# Designing a minibinder against glutamine amidotransferase

The target was glutamine amidotransferase: MTARPPLIGVTSSEMRRDEAAISMTKAADPPHPEMALGMPYLRAIEAAGGIPVVLPPIGHDLAPRVLERLDGLCLSGGPDIDPPAYGAERHHELGPVEPALDEFEMTIVRQAVERGVPVLAICRGAQVLNVAFGGTLHQHLPEVSTDLDHRQHEPGTSPSHTVRTEPGSRVRELLGDSDQVPVNSFHHQAVDRIADGLRATAWAPDGTIEAIEGDGAGFVLGVQWHAETLVHLPEHAHLFAALVEAATAAAAVPAA

The starting binder was: MEEKYARNLRIFVELLRNSDKGINVKYADFMFILDDYIEQGGEVTEEMLELKEEIEKIYEEKRR

Here is the predicted structure of the unmutated complex.
Amino acid sequence: MTARPPLIGVTSSEMRRDEAAISMTKAADPPHPEMALGMPYLRAIEAAGGIPVVLPPIGHDLAPRVLERLDGLCLSGGPDIDPPAYGAERHHELGPVEPALDEFEMTIVRQAVERGVPVLAICRGAQVLNVAFGGTLHQHLPEVSTDLDHRQHEPGTSPSHTVRTEPGSRVRELLGDSDQVPVNSFHHQAVDRIADGLRATAWAPDGTIEAIEGDGAGFVLGVQWHAETLVHLPEHAHLFAALVEAATAAAAVPAA
Amino acid sequence: MEEKYARNLRIFVELLRNSDKGINVKYADFMFILDDYIEQGGEVTEEMLELKEEIEKIYEEKRR
Repeated sequence: MTARPPLIGVTSSEMRRDEAAISMTKAADPPHPEMALGMPYLRAIEAAGGIPVVLPPIGHDLAPRVLERLDGLCLSGGPDIDPPAYGAERHHELGPVEPALDEFEMTIVRQAVERGVPVLAICRGAQVLNVAFGGTLHQHLPEVSTDLDHRQHEPGTSPSHTVRTEPGSRVRELLGDSDQVPVNSFHHQAVDRIADGLRATAWAPDGTIEAIEGDGAGFVLGVQWHAETLVHLPEHAHLFAALVEAATAAAAVPAA
Repeated sequence: MEEKYARNLRIFVELLRNSDKGINVKYADFMFILDDYIEQGGEVTEEMLELKEEIEKIYEEKRR
């Protein structure tokens, strides 16, 4: 069945325009933007048997061509989504935005879902998935919830709260059928109105949506926490294993 | 699975012990994990009872 490991594209998390880029050039030269992605995404996919490749935010018109070369897609965490993308005005607590990243990721995830390419979307990635299909976000959670700080101070390898999972959902099955699952939290935005064709399947104790999944037969799953830094807990590693398994099955089916 | 739940309970004891923030949620999450174990038919072990006593002491010391 699996003669070749599946190729999993992972979107880059950020664009850096900092002093490190300047130190690599002459003082008079303008800095060159650099893309960055945390290695834990790549290690989690590699450990699950997939071949990870990093996808920089190139012109969004090229996203369908990139996707043709992939067996699966992982959307990484990153900066805030620019609020006009979901019909909202910018909130005064809005963090930095990267419109090119927004455009590339929304284009590729729409194409992936339409073509049945498996998708695992993490943190910002889950928000992108929702917005790409017409959903909205809470721009600043402290305004709508005071019971839980979703920007934990502990390291990302440590959970800080539980989520409750929906019975019968894919996320519940993949996390070992537990009603209460420990997760980490590094976000101030979250899914608000969920897009048509998606449904919420996990919640934080304050009611914040923490997982969304597609209604269809394809593998489409978004989680608000950083599962890539929790893979030392087997249930979180299983999310990446499921992506790789779905990508392997899709690659074995001749293209329509 | 008994071992997964015991592991998670230990995590939240250590989390509460080492944190000055979010103590109410951390304590409640410990109880959610334990209740889930019981609802799934788990039998509370001696270790789980000791963890429960320990987190109760830590919580009482830290709450406002």

All structures and binding outcomes described here were computed predictions, not measurements.

## Helix 1 and the following loop

Variant 1 changed the binder's N to D at position 8, R to K at position 10 and S to N at position 19. N8 had rested against target P182, R10 had no stable contact, and S19 had hydrogen-bonded to target E154. Predicted affinity decreased sharply. D8 and N19 kept the old contacts, but D8 lay near the acidic target E235, and binder D36 lost its bond to the target Q180 backbone. Charge repulsion may have contributed.

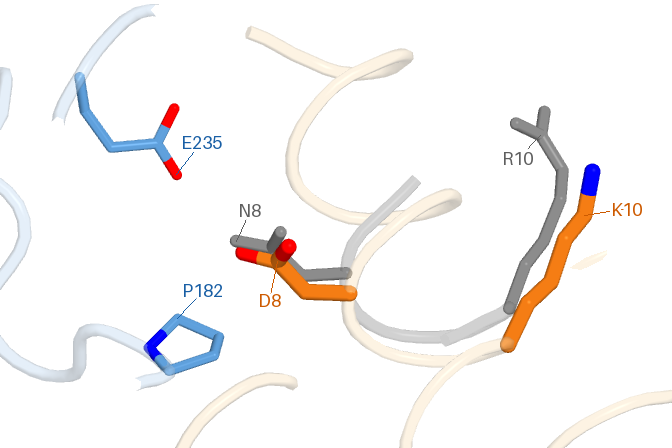
N to D at position 8 and R to K at position 10, with old side chains gray, new ones orange, and target P182 and E235 blue. Here and below, any dashes link polar atoms that lie close in one sampled model; the discussion ignores those that don't recur across predictions.

Variant 2 substituted N to Q at position 8, F to N at position 12 and L to I at position 15. On the target, N8 had touched P182, F12 had covered S160, H161, T162 and P182, and L15 had met E154 and S160. Predicted affinity decreased greatly, and the binder could not be placed reliably. Losing the broad aromatic surface of F12 was one plausible cause.

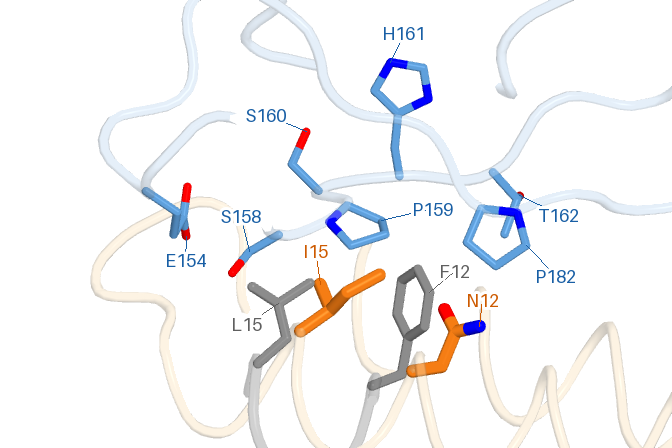
L to I at position 15 and F to N at position 12, with target E154, S160, H161, T162 and P182.

Variant 3 isolated N to D at position 8, where the amide had lain against target P182. Predicted affinity decreased. D8 preserved that packing, while binder Y5 lost its hydrogen bond to target S178. An uncompensated negative charge near target E235 was probably unfavorable.

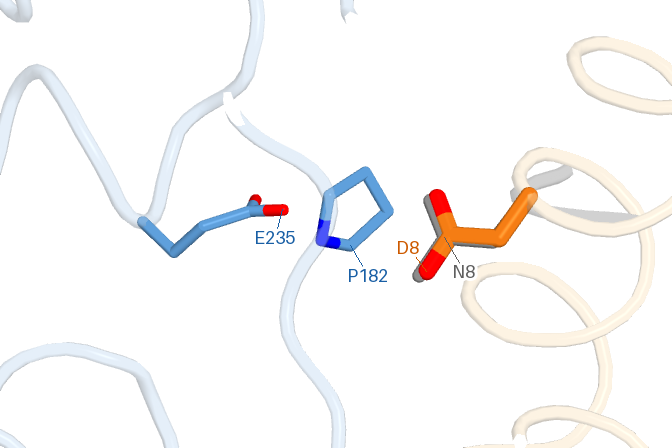
N to D at position 8, with target P182 and E235.

## Helix 2 and its neighbors

Variant 4 combined L to I at position 15, D to L at position 29 and I to F at position 33. L15 had contacted target E154 and S160. D29 had packed against target H161 and T162, hydrogen-bonding to both the backbone and side chain of T162, which binder I33 also touched. A large decrease in predicted affinity followed, with no dependable model of the complex. Leucine could not supply aspartate's hydrogen bonds, although its effect was not isolated.

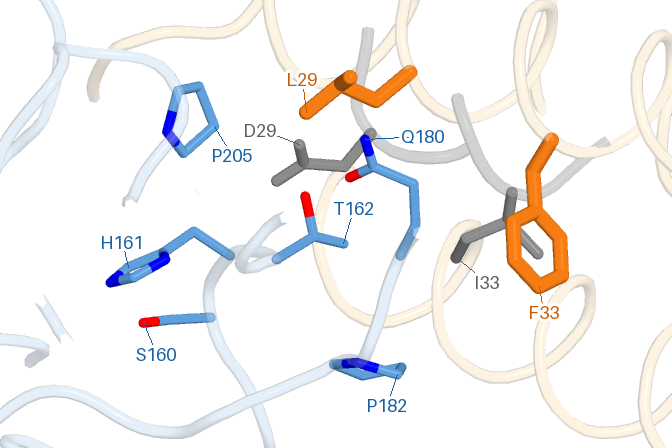
D to L at position 29 and I to F at position 33, with target H161, T162 and Q180.

Variant 5 changed D to S at position 36. D36 had bonded to the backbones of target D179 and Q180, despite sharing the charge of D179. Predicted affinity decreased. Binder S36, Y5 and Q40 now all bonded to target D179, but Y5 released target S178 and Q40 released the target D177 backbone. In this setting, the new bonds apparently did not repay those lost.

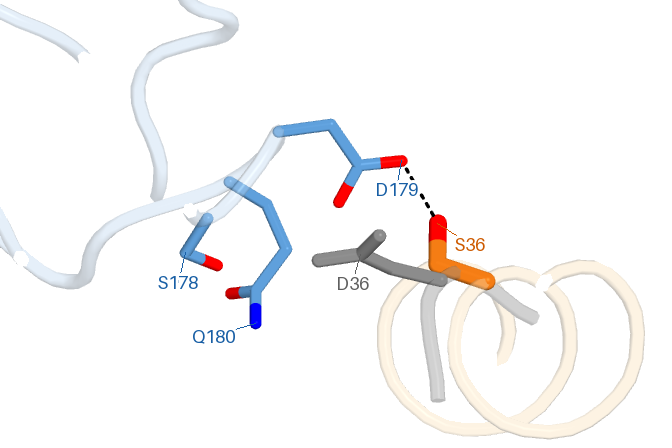
D to S at position 36, with target S178, D179 and Q180.

Variant 6 introduced L to F at position 15, S to H at position 19 and D to E at position 36. On the target, L15 had touched E154 and S160, S19 had bonded to E154, and D36 had engaged D179 and Q180. Predicted affinity decreased steeply, leaving the binding arrangement uncertain. All three side chains grew, which may have crowded the interface.

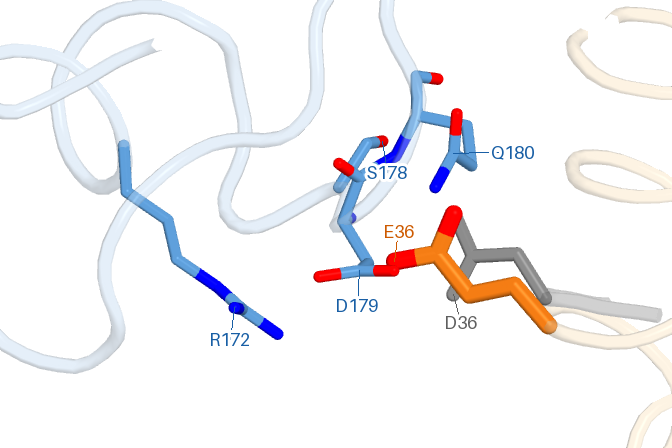
D to E at position 36, overlaid on the earlier design's pose, with target R172, S178, D179 and Q180.

## The aromatic side chains

Variant 7 carried F to Y at position 12, K to P at position 21 and F to W at position 32. F12 had covered target S160 to T162 and P182, K21 had grazed target H153, and F32 had leaned on target Q180. The decrease in predicted affinity was large, and no trustworthy contacts emerged. Bulkier rings might have fitted poorly, or proline might have distorted the loop.

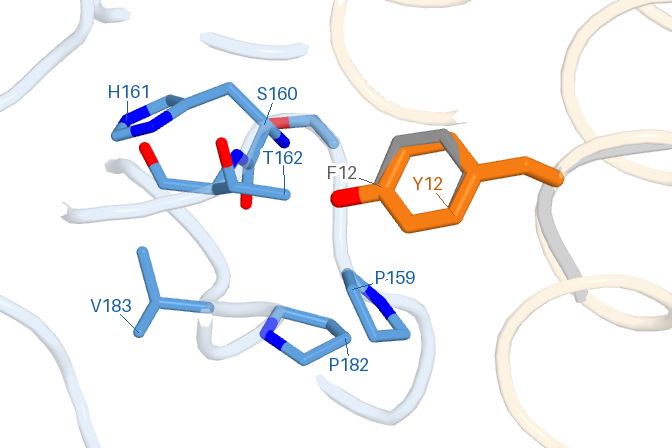
F to Y at position 12, overlaid on the earlier design's pose, with target S160, H161, T162 and P182.

Variant 8 changed Y to N at position 5, L to Y at position 15 and K to H at position 26. Y5 had bonded to target S178, and L15 had packed against target E154 and S160, which K26 only brushed. Predicted affinity decreased greatly. The modelled complex was too uncertain to reveal why, and the starting sequence remained the working design.

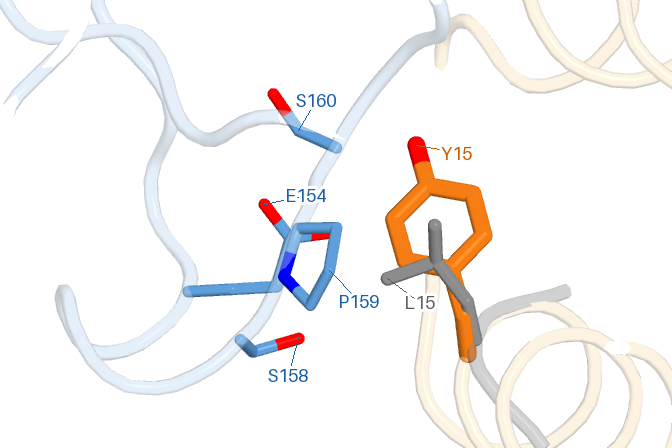
L to Y at position 15, overlaid on the earlier design's pose, with target E154, S158, P159 and S160.

Variant 9 substituted F to M at position 32 in helix 2, where the ring had rested on target Q180. Predicted affinity increased, making this the working design. M32 touched the same residue, so the contacts alone did not explain the gain. A flexible, nonpolar chain may have followed the surface better than a rigid ring.

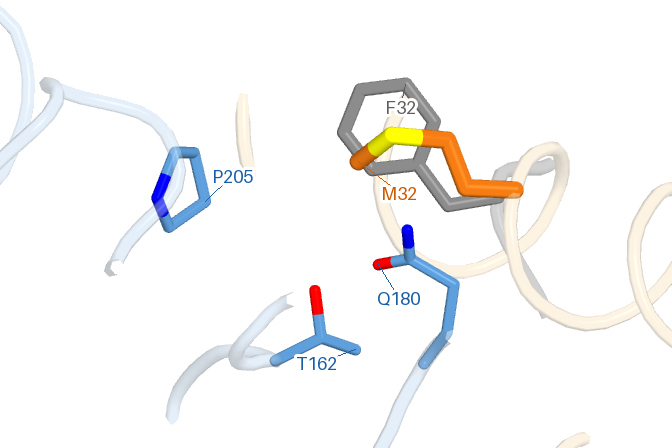
F to M at position 32, with target T162, Q180 and P205.

## The basic end of helix 1

Variant 10 combined K to V at position 4, R to W at position 7 and F to R at position 12. K4 had bonded to target G176 and S178, R7 had touched target L233 and formed a salt bridge with E235, and F12 had covered the patch around target H161. Predicted affinity decreased sharply, and the binder's placement became unreliable. Removing polar partners while putting charge into a packing site was probably costly.

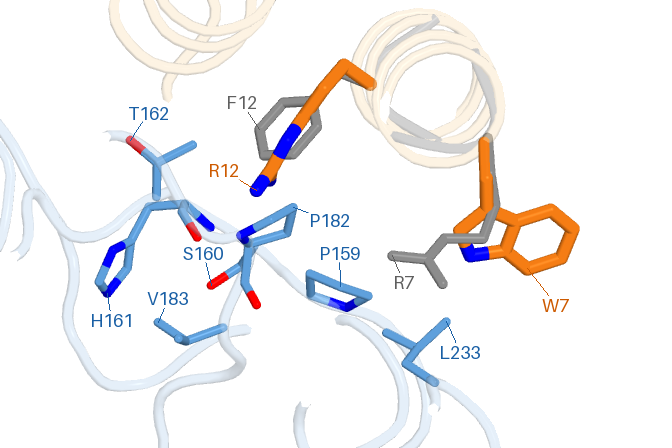
F to R at position 12 and R to W at position 7, overlaid on the earlier design's pose, with target H161, P182 and L233.

Variant 11 made the substitutions R to M at position 7, V to W at position 25 and Q to N at position 40. On the target, R7 had engaged L233 and E235, V25 had touched P205, and Q40 had bonded to the D177 backbone. Predicted affinity showed a large decrease, without a well-defined complex. Loss of the salt bridge or the bulk of tryptophan could have contributed.

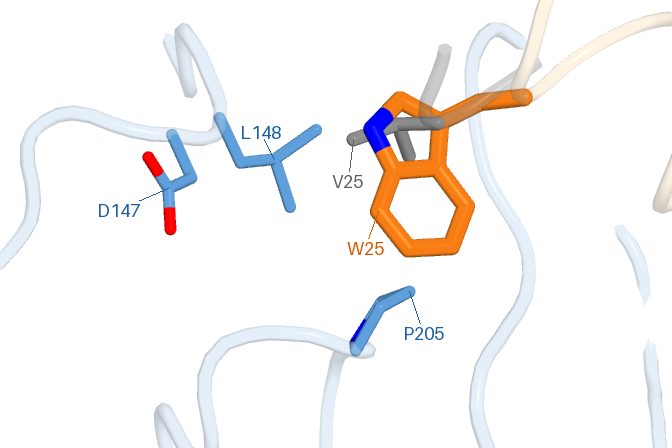
V to W at position 25, with target D147, L148 and P205.

Variant 12 changed only K to R at position 4, where lysine had bonded to target S178 and the G176 backbone. Predicted affinity decreased greatly. R4 kept both bonds and the positive charge, so the contacts offered no explanation.

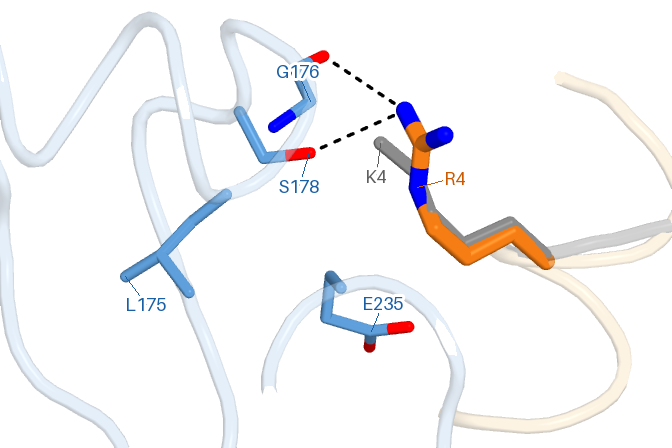
K to R at position 4, with target L175, G176, S178 and E235.

## Positions facing target T162, E235 and P205

Variant 13 joined R to W at position 7, D to N at position 29 and M to Q at position 32. R7 had contacted target L233 and E235, D29 had engaged target H161 and T162, and M32 had lain against target Q180. Predicted affinity decreased steeply, and new contacts could not be assigned. Losing a salt bridge and making a nonpolar contact polar were both possible causes.

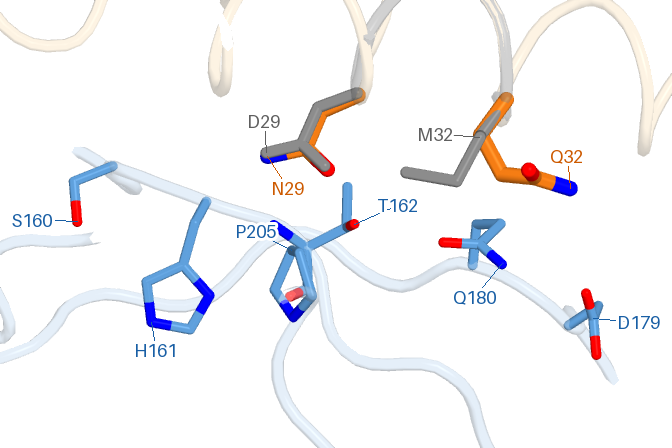
D to N at position 29 and M to Q at position 32, overlaid on the earlier design's pose, with target H161, T162 and Q180.

Variant 14 combined K to R at position 4, N to D at position 8 and D to S at position 29. On the target, K4 had bonded to G176 and S178, N8 had touched P182, and D29 had engaged H161 and T162. Predicted affinity increased, and all three substitutions entered the working design.

R4 now bonded to the target L175 backbone and formed a salt bridge with target E235. D8 still lay against target P182 and near E235, while S29 kept the bond to the target T162 backbone. Binder M32 gained target P205, although Y5 lost target S178 and L15 lost target S160. The substitutions at positions 4 and 8 had each lowered predicted affinity alone. Together, arginine may have offset the repulsion between the two acids, though S29 could also have driven the gain.

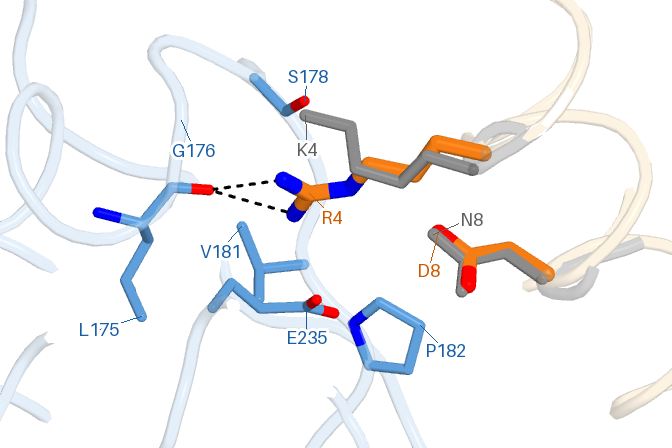
K to R at position 4 and N to D at position 8, with target L175, P182 and E235.

Variant 15 introduced A to K at position 28, D to S at position 36 and I to V at position 55. Neither A28 nor I55, in helix 3, had made lasting target contact, while D36 had bonded to the backbones of target D179 and Q180. An increase in predicted affinity made this the working design.

K28 packed against target P205, S36 bonded to target D179 and touched Q180, and V55 had no steady partner. Binder Y5 gained a bond to target D179 and S29 met target H161, although binder E39 now sat near the like-charged D179. Because S36 alone had been unfavorable in the starting design, the gain might have reflected lysine's added packing or the altered surroundings.

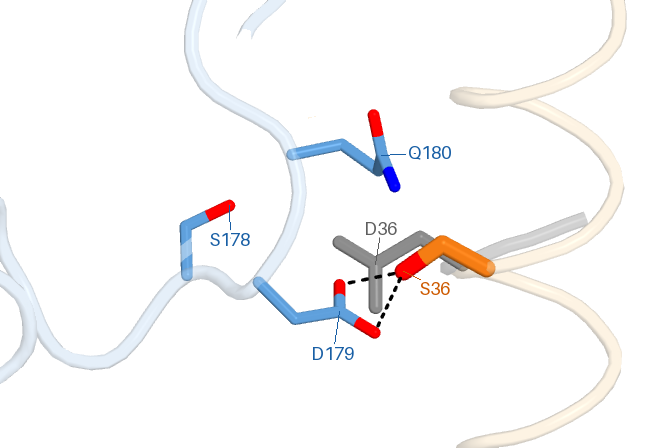
D to S at position 36, with target S178, D179 and Q180.

## The whole interface

Variant 15 was the best design, with predicted affinity far above that of the start. It carried the new residues R4, D8, K28, S29, M32, S36 and V55.

Its sequence was: MEERYARDLRIFVELLRNSDKGINVKYKSFMMILDSYIEQGGEVTEEMLELKEEVEKIYEEKRR

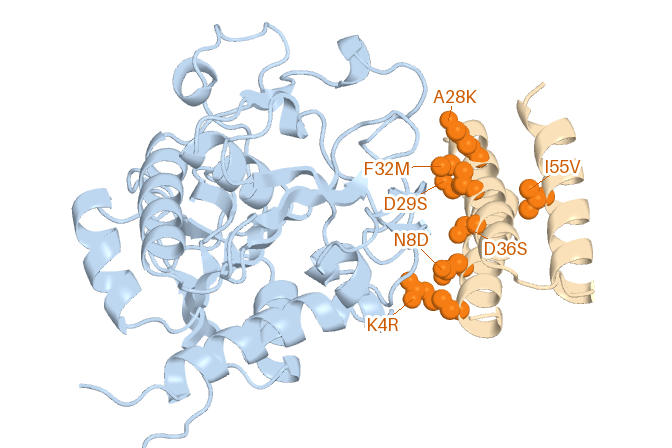
The final complex, with the target pale blue, the binder pale orange and side chains that differ from the start as orange spheres.

On helix 1, the predictions favored basic residues at positions 4 and 7 facing target E235, with nonpolar I11, F12 and L15 against target P159, the H161 and P182 patch, and E154, respectively. Polar S19 and basic K26 also engaged target E154. On helix 2, they favored a small hydrogen-bonding residue at position 29 for the target T162 backbone, a flexible nonpolar chain at 32, and a long chain at 28 reaching target P205. Neutral hydrogen-bond donors at binder positions 5, 36 and 40 suited target D179.

The predictions disfavored every combination that replaced R7, F12 or L15, although none of those substitutions was tested alone, and every one that added a bulky ring at position 25, 32 or 33. They also disfavored R4, D8 and S36 introduced singly, favoring them only in company with other changes.